A phenylalanine on a loop of the target, next in sequence to an arginine, marked the site covered by this antibody Fv. The target was the cellobiose-specific IIB component of a PTS system from Bacillota. Every structure was a prediction, and every change in binding came from a computational model's assessment of those structures, with nothing measured.

Target sequence: MKILLICNAGMSTGILQMKLEEEAQKLHLDAEVLAIPMSEIDDHIKDSDAVLLGPQIRFAYNDVRKMVSEDKPVMVIAAQDFGIMNAEKIMNDLVEELNK

Starting Fv: VH: EVQLVQSGAEVKKPGSSVKVSCKASGGSFRYSVISWVRQAPGQGLEWMGVILVVFDRTNYAQKFQGRVTITADESTSTAYMELSSLRSEDTAVYYCARDDGEGEVSVSWGQGTLVTVSS VL: NFMLTQPHSVSESPGKTVTISCTRSSGDIVLEGVQWYQQRPGSAPTTVIYEGFKRASGVPDRFSGSIDSSSNSASLTISGLKTEDEADYYCQSQDYKKLVYVFGGGTKLTVL

Modelled complex:
Amino acid sequence: MKILLICNAGMSTGILQMKLEEEAQKLHLDAEVLAIPMSEIDDHIKDSDAVLLGPQIRFAYNDVRKMVSEDKPVMVIAAQDFGIMNAEKIMNDLVEELNK
Amino acid sequence: EVQLVQSGAEVKKPGSSVKVSCKASGGSFRYSVISWVRQAPGQGLEWMGVILVVFDRTNYAQKFQGRVTITADESTSTAYMELSSLRSEDTAVYYCARDDGEGEVSVSWGQGTLVTVSS
Amino acid sequence: NFMLTQPHSVSESPGKTVTISCTRSSGDIVLEGVQWYQQRPGSAPTTVIYEGFKRASGVPDRFSGSIDSSSNSASLTISGLKTEDEADYYCQSQDYKKLVYVFGGGTKLTVL
């Protein structure tokens, strides 16, 4: 499955992408995480199975929700979890949403 | 460095309209979230509305519905707030505030524009 | 459709520590986050804390922010209080789905 992490590109974004992939492996998910800036959304959004929005773009939730089919999760990452790179909590929240 | 420069002070008569500009420099204007906030003399900050520039999507506080219009021009990196049917209670300093979505979510503020409504 | 409640005023002596609270009436303050703004008399607001705990550029480390999920509240703490810290302080949060911003009523900090 393909998980799209939408936030501004940078060193910390790449680190969070790797941490999320590591957490997915611990949960036995066959998941690939791709971090992109908002400017690349159209290039990747239709191929995604789940979308995680960084807190900086949380206001785009409704617009992004419309781009993704209703059976696929679109979730906003809490600012605290993003800031400390709490990949375990982020991935567990996503898995919980996927099982609904 | 993100800077927001607003248009100068205005004196208006009741029933007229005012349009305040907010020119942004630095950061990404297209991916900005820009709010307009006012402050009447001796009062707190009052949110008026917001624009998501990339989607040209606005929302306004209920108090200002029907009187406020917020727009953005990407070619000039400028946001505008127009308030119509002015009354004396609209006398305030009007601020633009920008969240540029750069991962360092630090809101920048314009210097403020005094709008005085008097007969 | 929520409110942010702050104390009307706080005061404390130079060198001491002050904490300003901001309580959100509904919704999840952890998910939405909180910004803190400082406004000195005659000046525009400036950002002090964003995302509940991050200091804006140039803000001294004696300013700190925290969020308490159990009380749905945020706190701004200023240690080593200086006379230059005398200002109005506003918290701000949002509802990201409704695209609504809300400001607290403001807290006047007096340094005596």

Binder residues carry H: for the heavy chain or L: for the light chain, and target residues have no prefix. Numbering is sequential along each chain and follows no antibody scheme.

In the starting model, that phenylalanine, F59, lay against H:V33 and H:L52. Nearby, H:Y31 rested on M38 and S39, H:F55 lay among M38, A60, D63 and M67, and H:R57 formed a salt bridge with D63. In the light chain, L:Y96 met R58, Y61 and V76, while L:K97 engaged Y61 and N62. L:L31, L:E51 and L:F53 covered A78, A79 and Q80, respectively. Each mutant was built on and compared with the template, meaning the best design so far, which was initially this Fv.

Once H:L52F was in the sequence, predicted affinity was far lower. The CDR-H2 leucine had packed against F59, whereas the phenylalanine mutant could not be placed reliably on the target. Aromatic rings can pair well, but they need room and a suitable angle, and the larger, more rigid side chain probably did not fit beside F59.

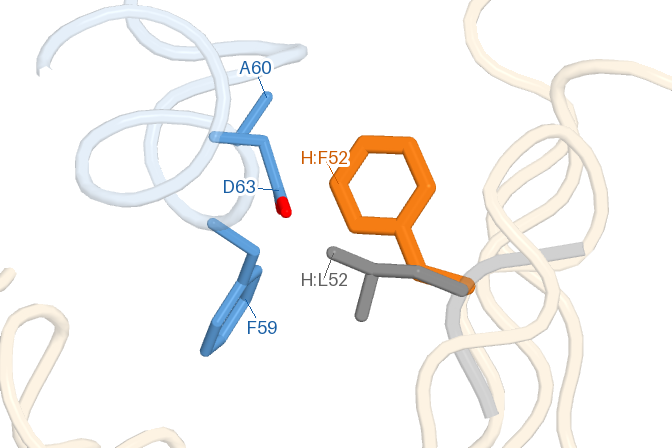
H:L52F is overlaid on the template's pose, with the old side chain in gray, the new one in orange and target residues F59, A60 and D63 in blue. Each close-up shows one of several predicted models, with close polar atoms joined by dashes; a bond that most other predictions lack is treated as absent in the text.

Mutant L:V30I was annotated as roughly affinity-preserving in the prediction. This CDR-L1 valine only grazed A78, A79 and Q80, and isoleucine likewise brushed A78 and Q80. An extra methylene at the rim apparently buried little new surface. The template kept its valine.

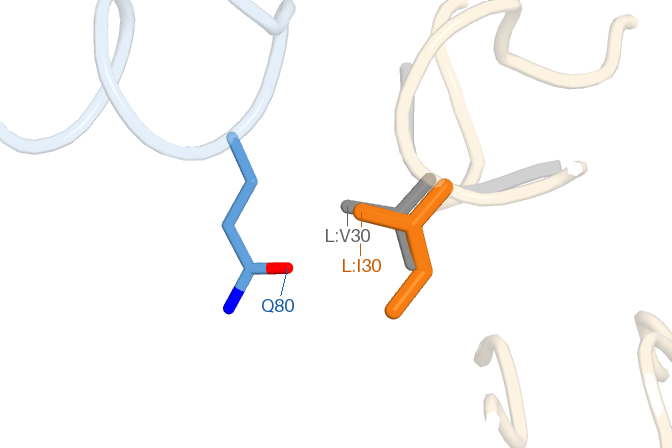
L:V30I is shown with target residue Q80.

The entry for L:Y96R read as strongly unfavorable for predicted binding. The CDR-L3 tyrosine had lain against R58, Y61 and V76, and with arginine the model found no dependable arrangement of the complex. The mutation removed a broad ring and introduced a positive charge near R58, either of which could have been costly.

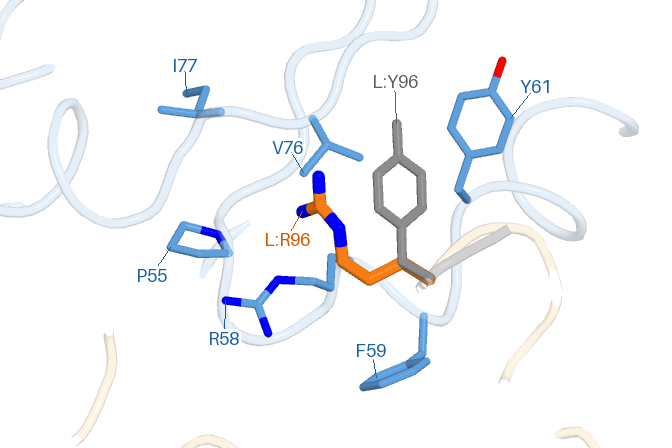
L:Y96R is superimposed on the template's pose, among target residues including R58, Y61 and V76.

Predicted affinity for the H:F55M mutant went down sharply. In CDR-H2, the phenylalanine had spanned the loop residues M38 and A60 and the helical residues D63 and M67. The mutant's position on the target was uncertain, so its contacts could not be read. Methionine is hydrophobic too, which suggested that this patch needed the flat, rigid surface of a ring as well as nonpolar character.

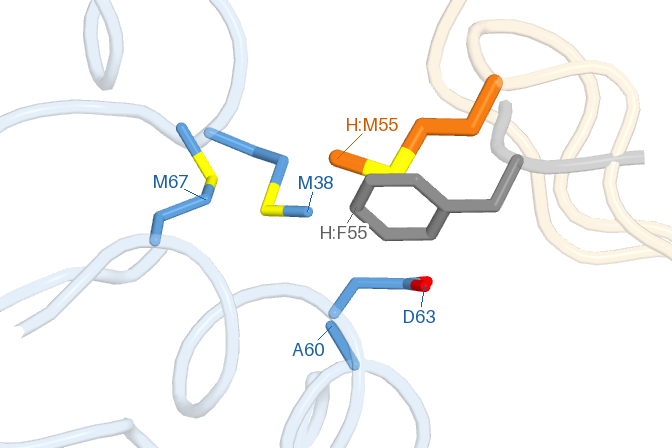
H:F55M is shown with target residues M38, A60, D63 and M67.

The L:F53H mutant's modelled grip on the target was looser than before. The CDR-L2 phenylalanine had rested on Q80, and the histidine version gave no trustworthy pose. Histidine keeps a flat ring but is smaller and more polar, so it may have made a poorer cover for the glutamine.

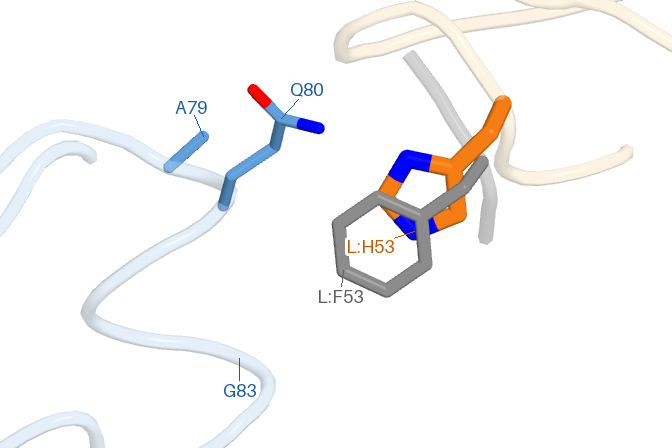
L:F53H appears beside target residues A79, Q80 and G83.

Owing to L:E32R, the complex was predicted to weaken greatly. The CDR-L1 glutamate had made only glancing contact with R58, yet reversing its charge left the model unable to settle on a binding geometry. Charges act beyond touching distance, so repulsion from R58 was a plausible cause, although arginine's bulk could also have contributed.

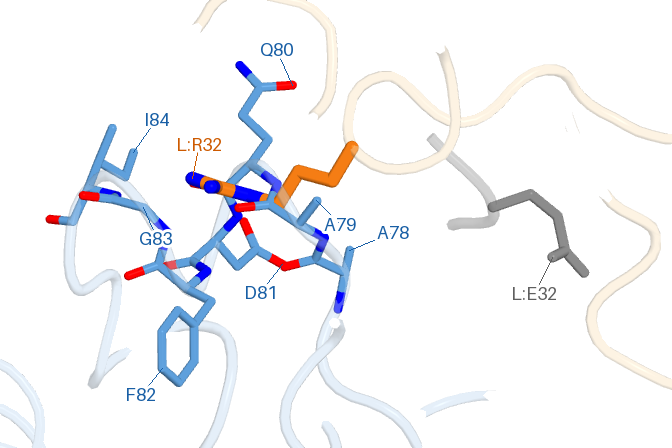
L:E32R is laid onto the template's pose, with the target stretch from A78 to I84 drawn.

With H:F55K in the sequence, computed affinity was much lower. The ring that had contacted M38, A60, D63 and M67 was gone, and no reliable complex emerged. Lysine might in principle have paired with D63, but it also brought a charge toward a partly nonpolar patch. As with methionine, a flexible chain seemed a poor substitute for the ring.

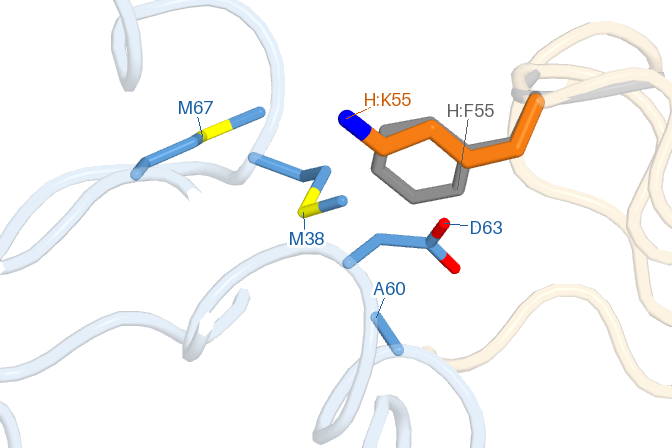
H:F55K is overlaid on the template's pose near target residues M38, A60, D63 and M67.

Mutant L:E32S was annotated by the model as affinity-lowering. Serine removed the carboxylate near R58, and the pose again became uncertain. The loss was milder than with arginine, and crowding could hardly explain it. The order of acidic above neutral above basic fitted an electrostatic role for this position. The starting Fv remained the template.

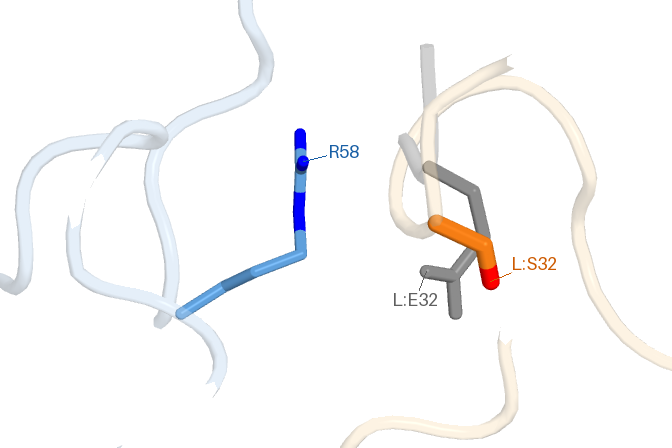
L:E32S is shown with target residue R58.

For H:V33A, the computed effect was strongly favorable for binding. Alanine in CDR-H1 still packed against F59, as valine had, and L:Q94 gained a contact with R58. Trimming the branched side chain may have let the target loop settle further between the two chains, which would explain a light-chain contact arising from a heavy-chain mutation. This mutant became the template.

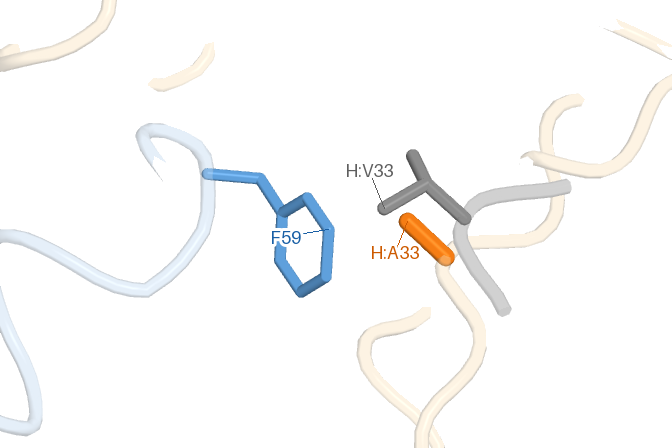
H:V33A appears next to target residue F59.

Predicted affinity for the L:K97L mutant fell steeply. In CDR-L3, leucine preserved both the packing against Y61 and the backbone hydrogen bond to N62, so the local contacts did not explain the result. Elsewhere, H:V105 lost the contact it made with Q56 in the template. A wider shift or the missing charge might have mattered, and lysine was retained.

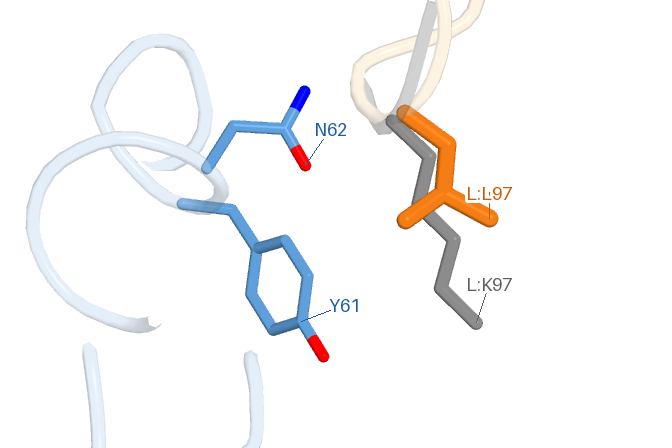
L:K97L is shown with target residues Y61 and N62.

The H:V105P mutant's grip was predicted to be tighter than before. The CDR-H3 valine had leaned on Q56, whereas proline made no consistent target contact in this model. The gains lay elsewhere, as H:E102 came against N8 and L:L31 formed a backbone hydrogen bond to R58. Proline restricts the backbone, so it probably helped by shaping the loop and the way the Fv sat. H:V105P joined H:V33A in the template.

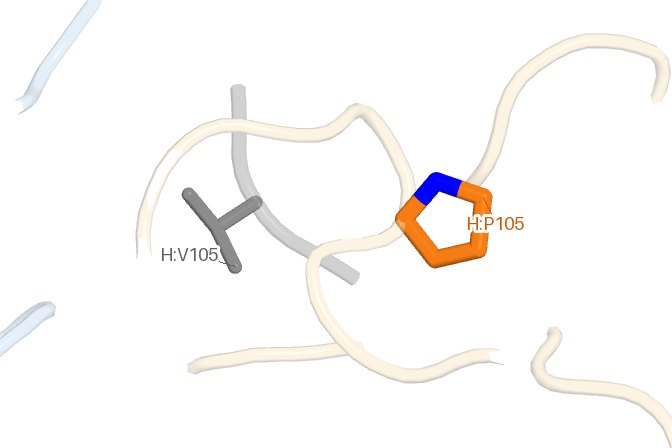
H:V105P is shown with the previous binder laid onto the new pose and no target residue near enough to draw.

With L:Y96F, the modelled complex stayed about as strong as before. Phenylalanine reproduced the tyrosine's contacts with R58, Y61 and V76, implying that the ring did the work and the hydroxyl added little. The template kept tyrosine.

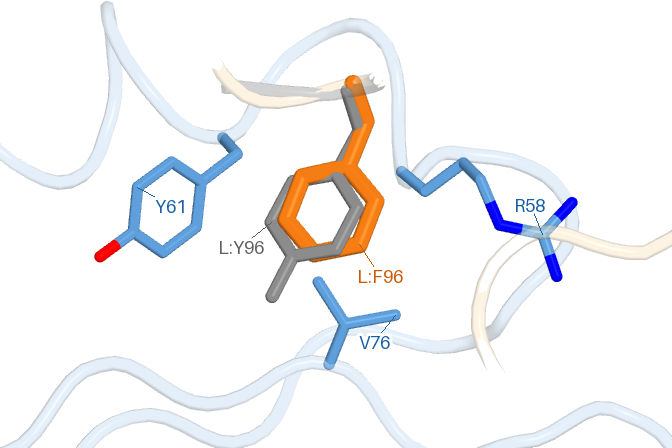
L:Y96F is drawn with target residues R58, Y61 and V76.

Once L:Y96A was introduced, expected affinity was far lower. A methyl group could hardly span R58, Y61 and V76, and the mutant had no well-defined placement. Because alanine added no charge, repulsion was not needed to explain a loss here. Taken together, the arginine, phenylalanine and alanine mutants pointed to a need for an aromatic ring.

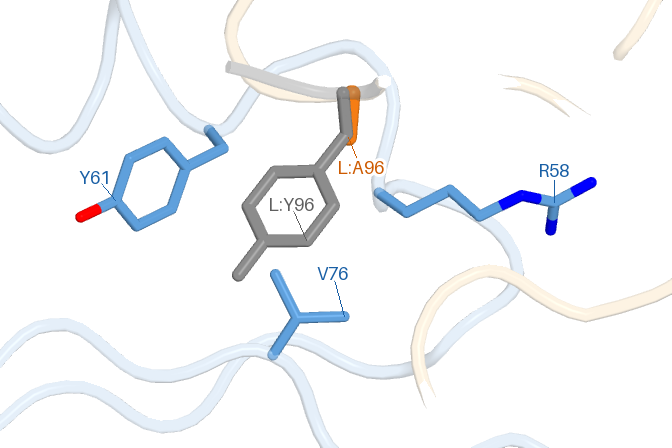
L:Y96A is shown among target residues R58, Y61 and V76.

Mutant H:R57T was annotated as affinity-enhancing in the prediction. The CDR-H2 arginine had packed against D63 and formed a salt bridge with it, and threonine made a hydrogen bond to the same aspartate. A salt bridge can yield little once the costs of shedding water and fixing a long side chain are paid, so the short hydroxyl-bearing residue may have engaged D63 more cheaply. The mutation was carried into the template.

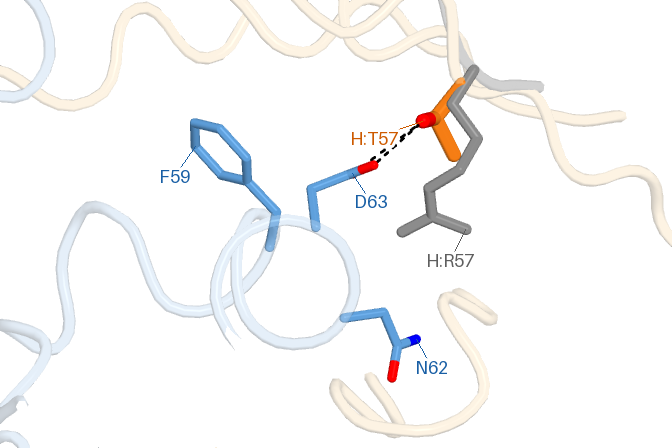
H:R57T appears with target residues F59, N62 and D63.

The entry for H:L52V read as favorable for predicted binding. Valine kept the leucine's contact with F59, while the surrounding interface rearranged. H:D100 gained a backbone hydrogen bond to Q56, and H:E102 left N8 and hydrogen-bonded to the backbone of M38 and S39. H:F55 lost its contact with M38. As at H:33, a smaller side chain beside F59 seemed to permit a closer fit, this time to the benefit of CDR-H3. The template took on H:L52V.

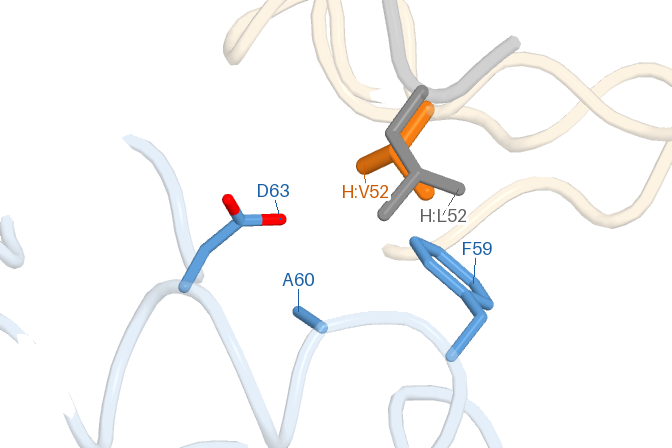
H:L52V is shown with target residues F59, A60 and D63.

Predicted affinity for the H:V52W mutant dropped far below the template's. Tryptophan still touched F59, H:F55 regained M38, and L:Q94 added a hydrogen bond to R58 and packing against F59. However, H:F55 parted from M67, H:D99 parted from F59, and H:D100 lost its backbone hydrogen bond to Q56. The large indole probably wedged the heavy chain out of position, at a cost the new contacts did not repay. That reading agreed with the earlier phenylalanine result, and valine stayed.

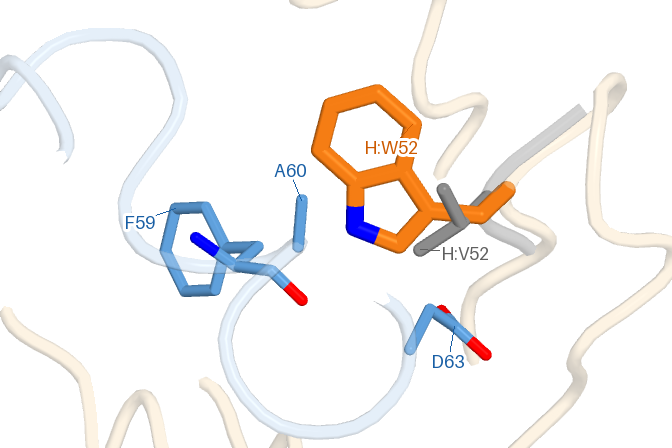
H:V52W is drawn beside target residues F59, A60 and D63.

The L:E32D mutant's computed grip was not appreciably tighter or looser than before. In this template the glutamate made a backbone hydrogen bond to R58, and aspartate kept it. Alongside the serine and arginine mutants, which had been built on the starting Fv, this suggested that negative charge mattered more than side-chain length. The template was unchanged.

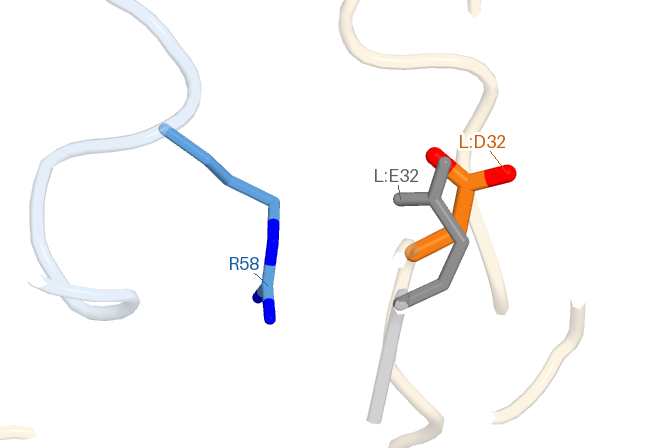
L:E32D is shown with target residue R58.

The best design of the series was H:V33A/H:L52V/H:R57T/H:V105P, with the light chain unaltered. Its predicted binding was far better than that of the starting Fv, and its interface was modelled with confidence.

Final Fv: VH: EVQLVQSGAEVKKPGSSVKVSCKASGGSFRYSAISWVRQAPGQGLEWMGVIVVVFDTTNYAQKFQGRVTITADESTSTAYMELSSLRSEDTAVYYCARDDGEGEPSVSWGQGTLVTVSS VL: NFMLTQPHSVSESPGKTVTISCTRSSGDIVLEGVQWYQQRPGSAPTTVIYEGFKRASGVPDRFSGSIDSSSNSASLTISGLKTEDEADYYCQSQDYKKLVYVFGGGTKLTVL

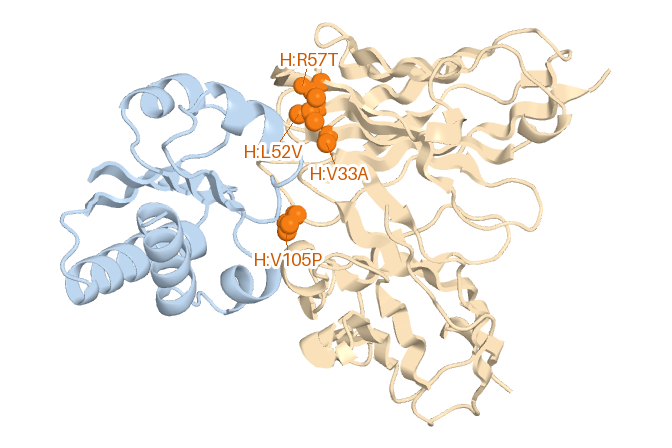
The whole final complex is shown with the target in pale blue, the binder in pale orange and the side chains that differ from the start as orange spheres.

Overall, the predictions favored a binder that left room for F59 and hydrogen-bonded to the loop carrying it. Small nonpolar side chains served best beside that ring, with alanine at H:33 and valine at H:52, while H:D99 and L:L99 completed its surroundings. Backbone hydrogen bonds ran from H:D100 and H:G103 to Q56 and from L:L31 and L:E32 to R58, and H:E102 held the neighboring loop at M38 and S39. Proline was preferred to valine at H:105, where it did rest against Q56 in the final model, and threonine was preferred to arginine at H:57, facing D63.

Around that center, the predictions favored aromatic rings: phenylalanine at H:55 against D63 and M67, tyrosine or phenylalanine at L:96 against R58, Y61 and V76, and phenylalanine at L:53 on Q80. They also favored an acidic residue at L:32 and lysine over leucine at L:97, while L:30 accepted either valine or isoleucine. They argued against bulky rings at H:52, nonaromatic replacements at H:55 or L:96, histidine at L:53, and removing or reversing the negative charge near R58.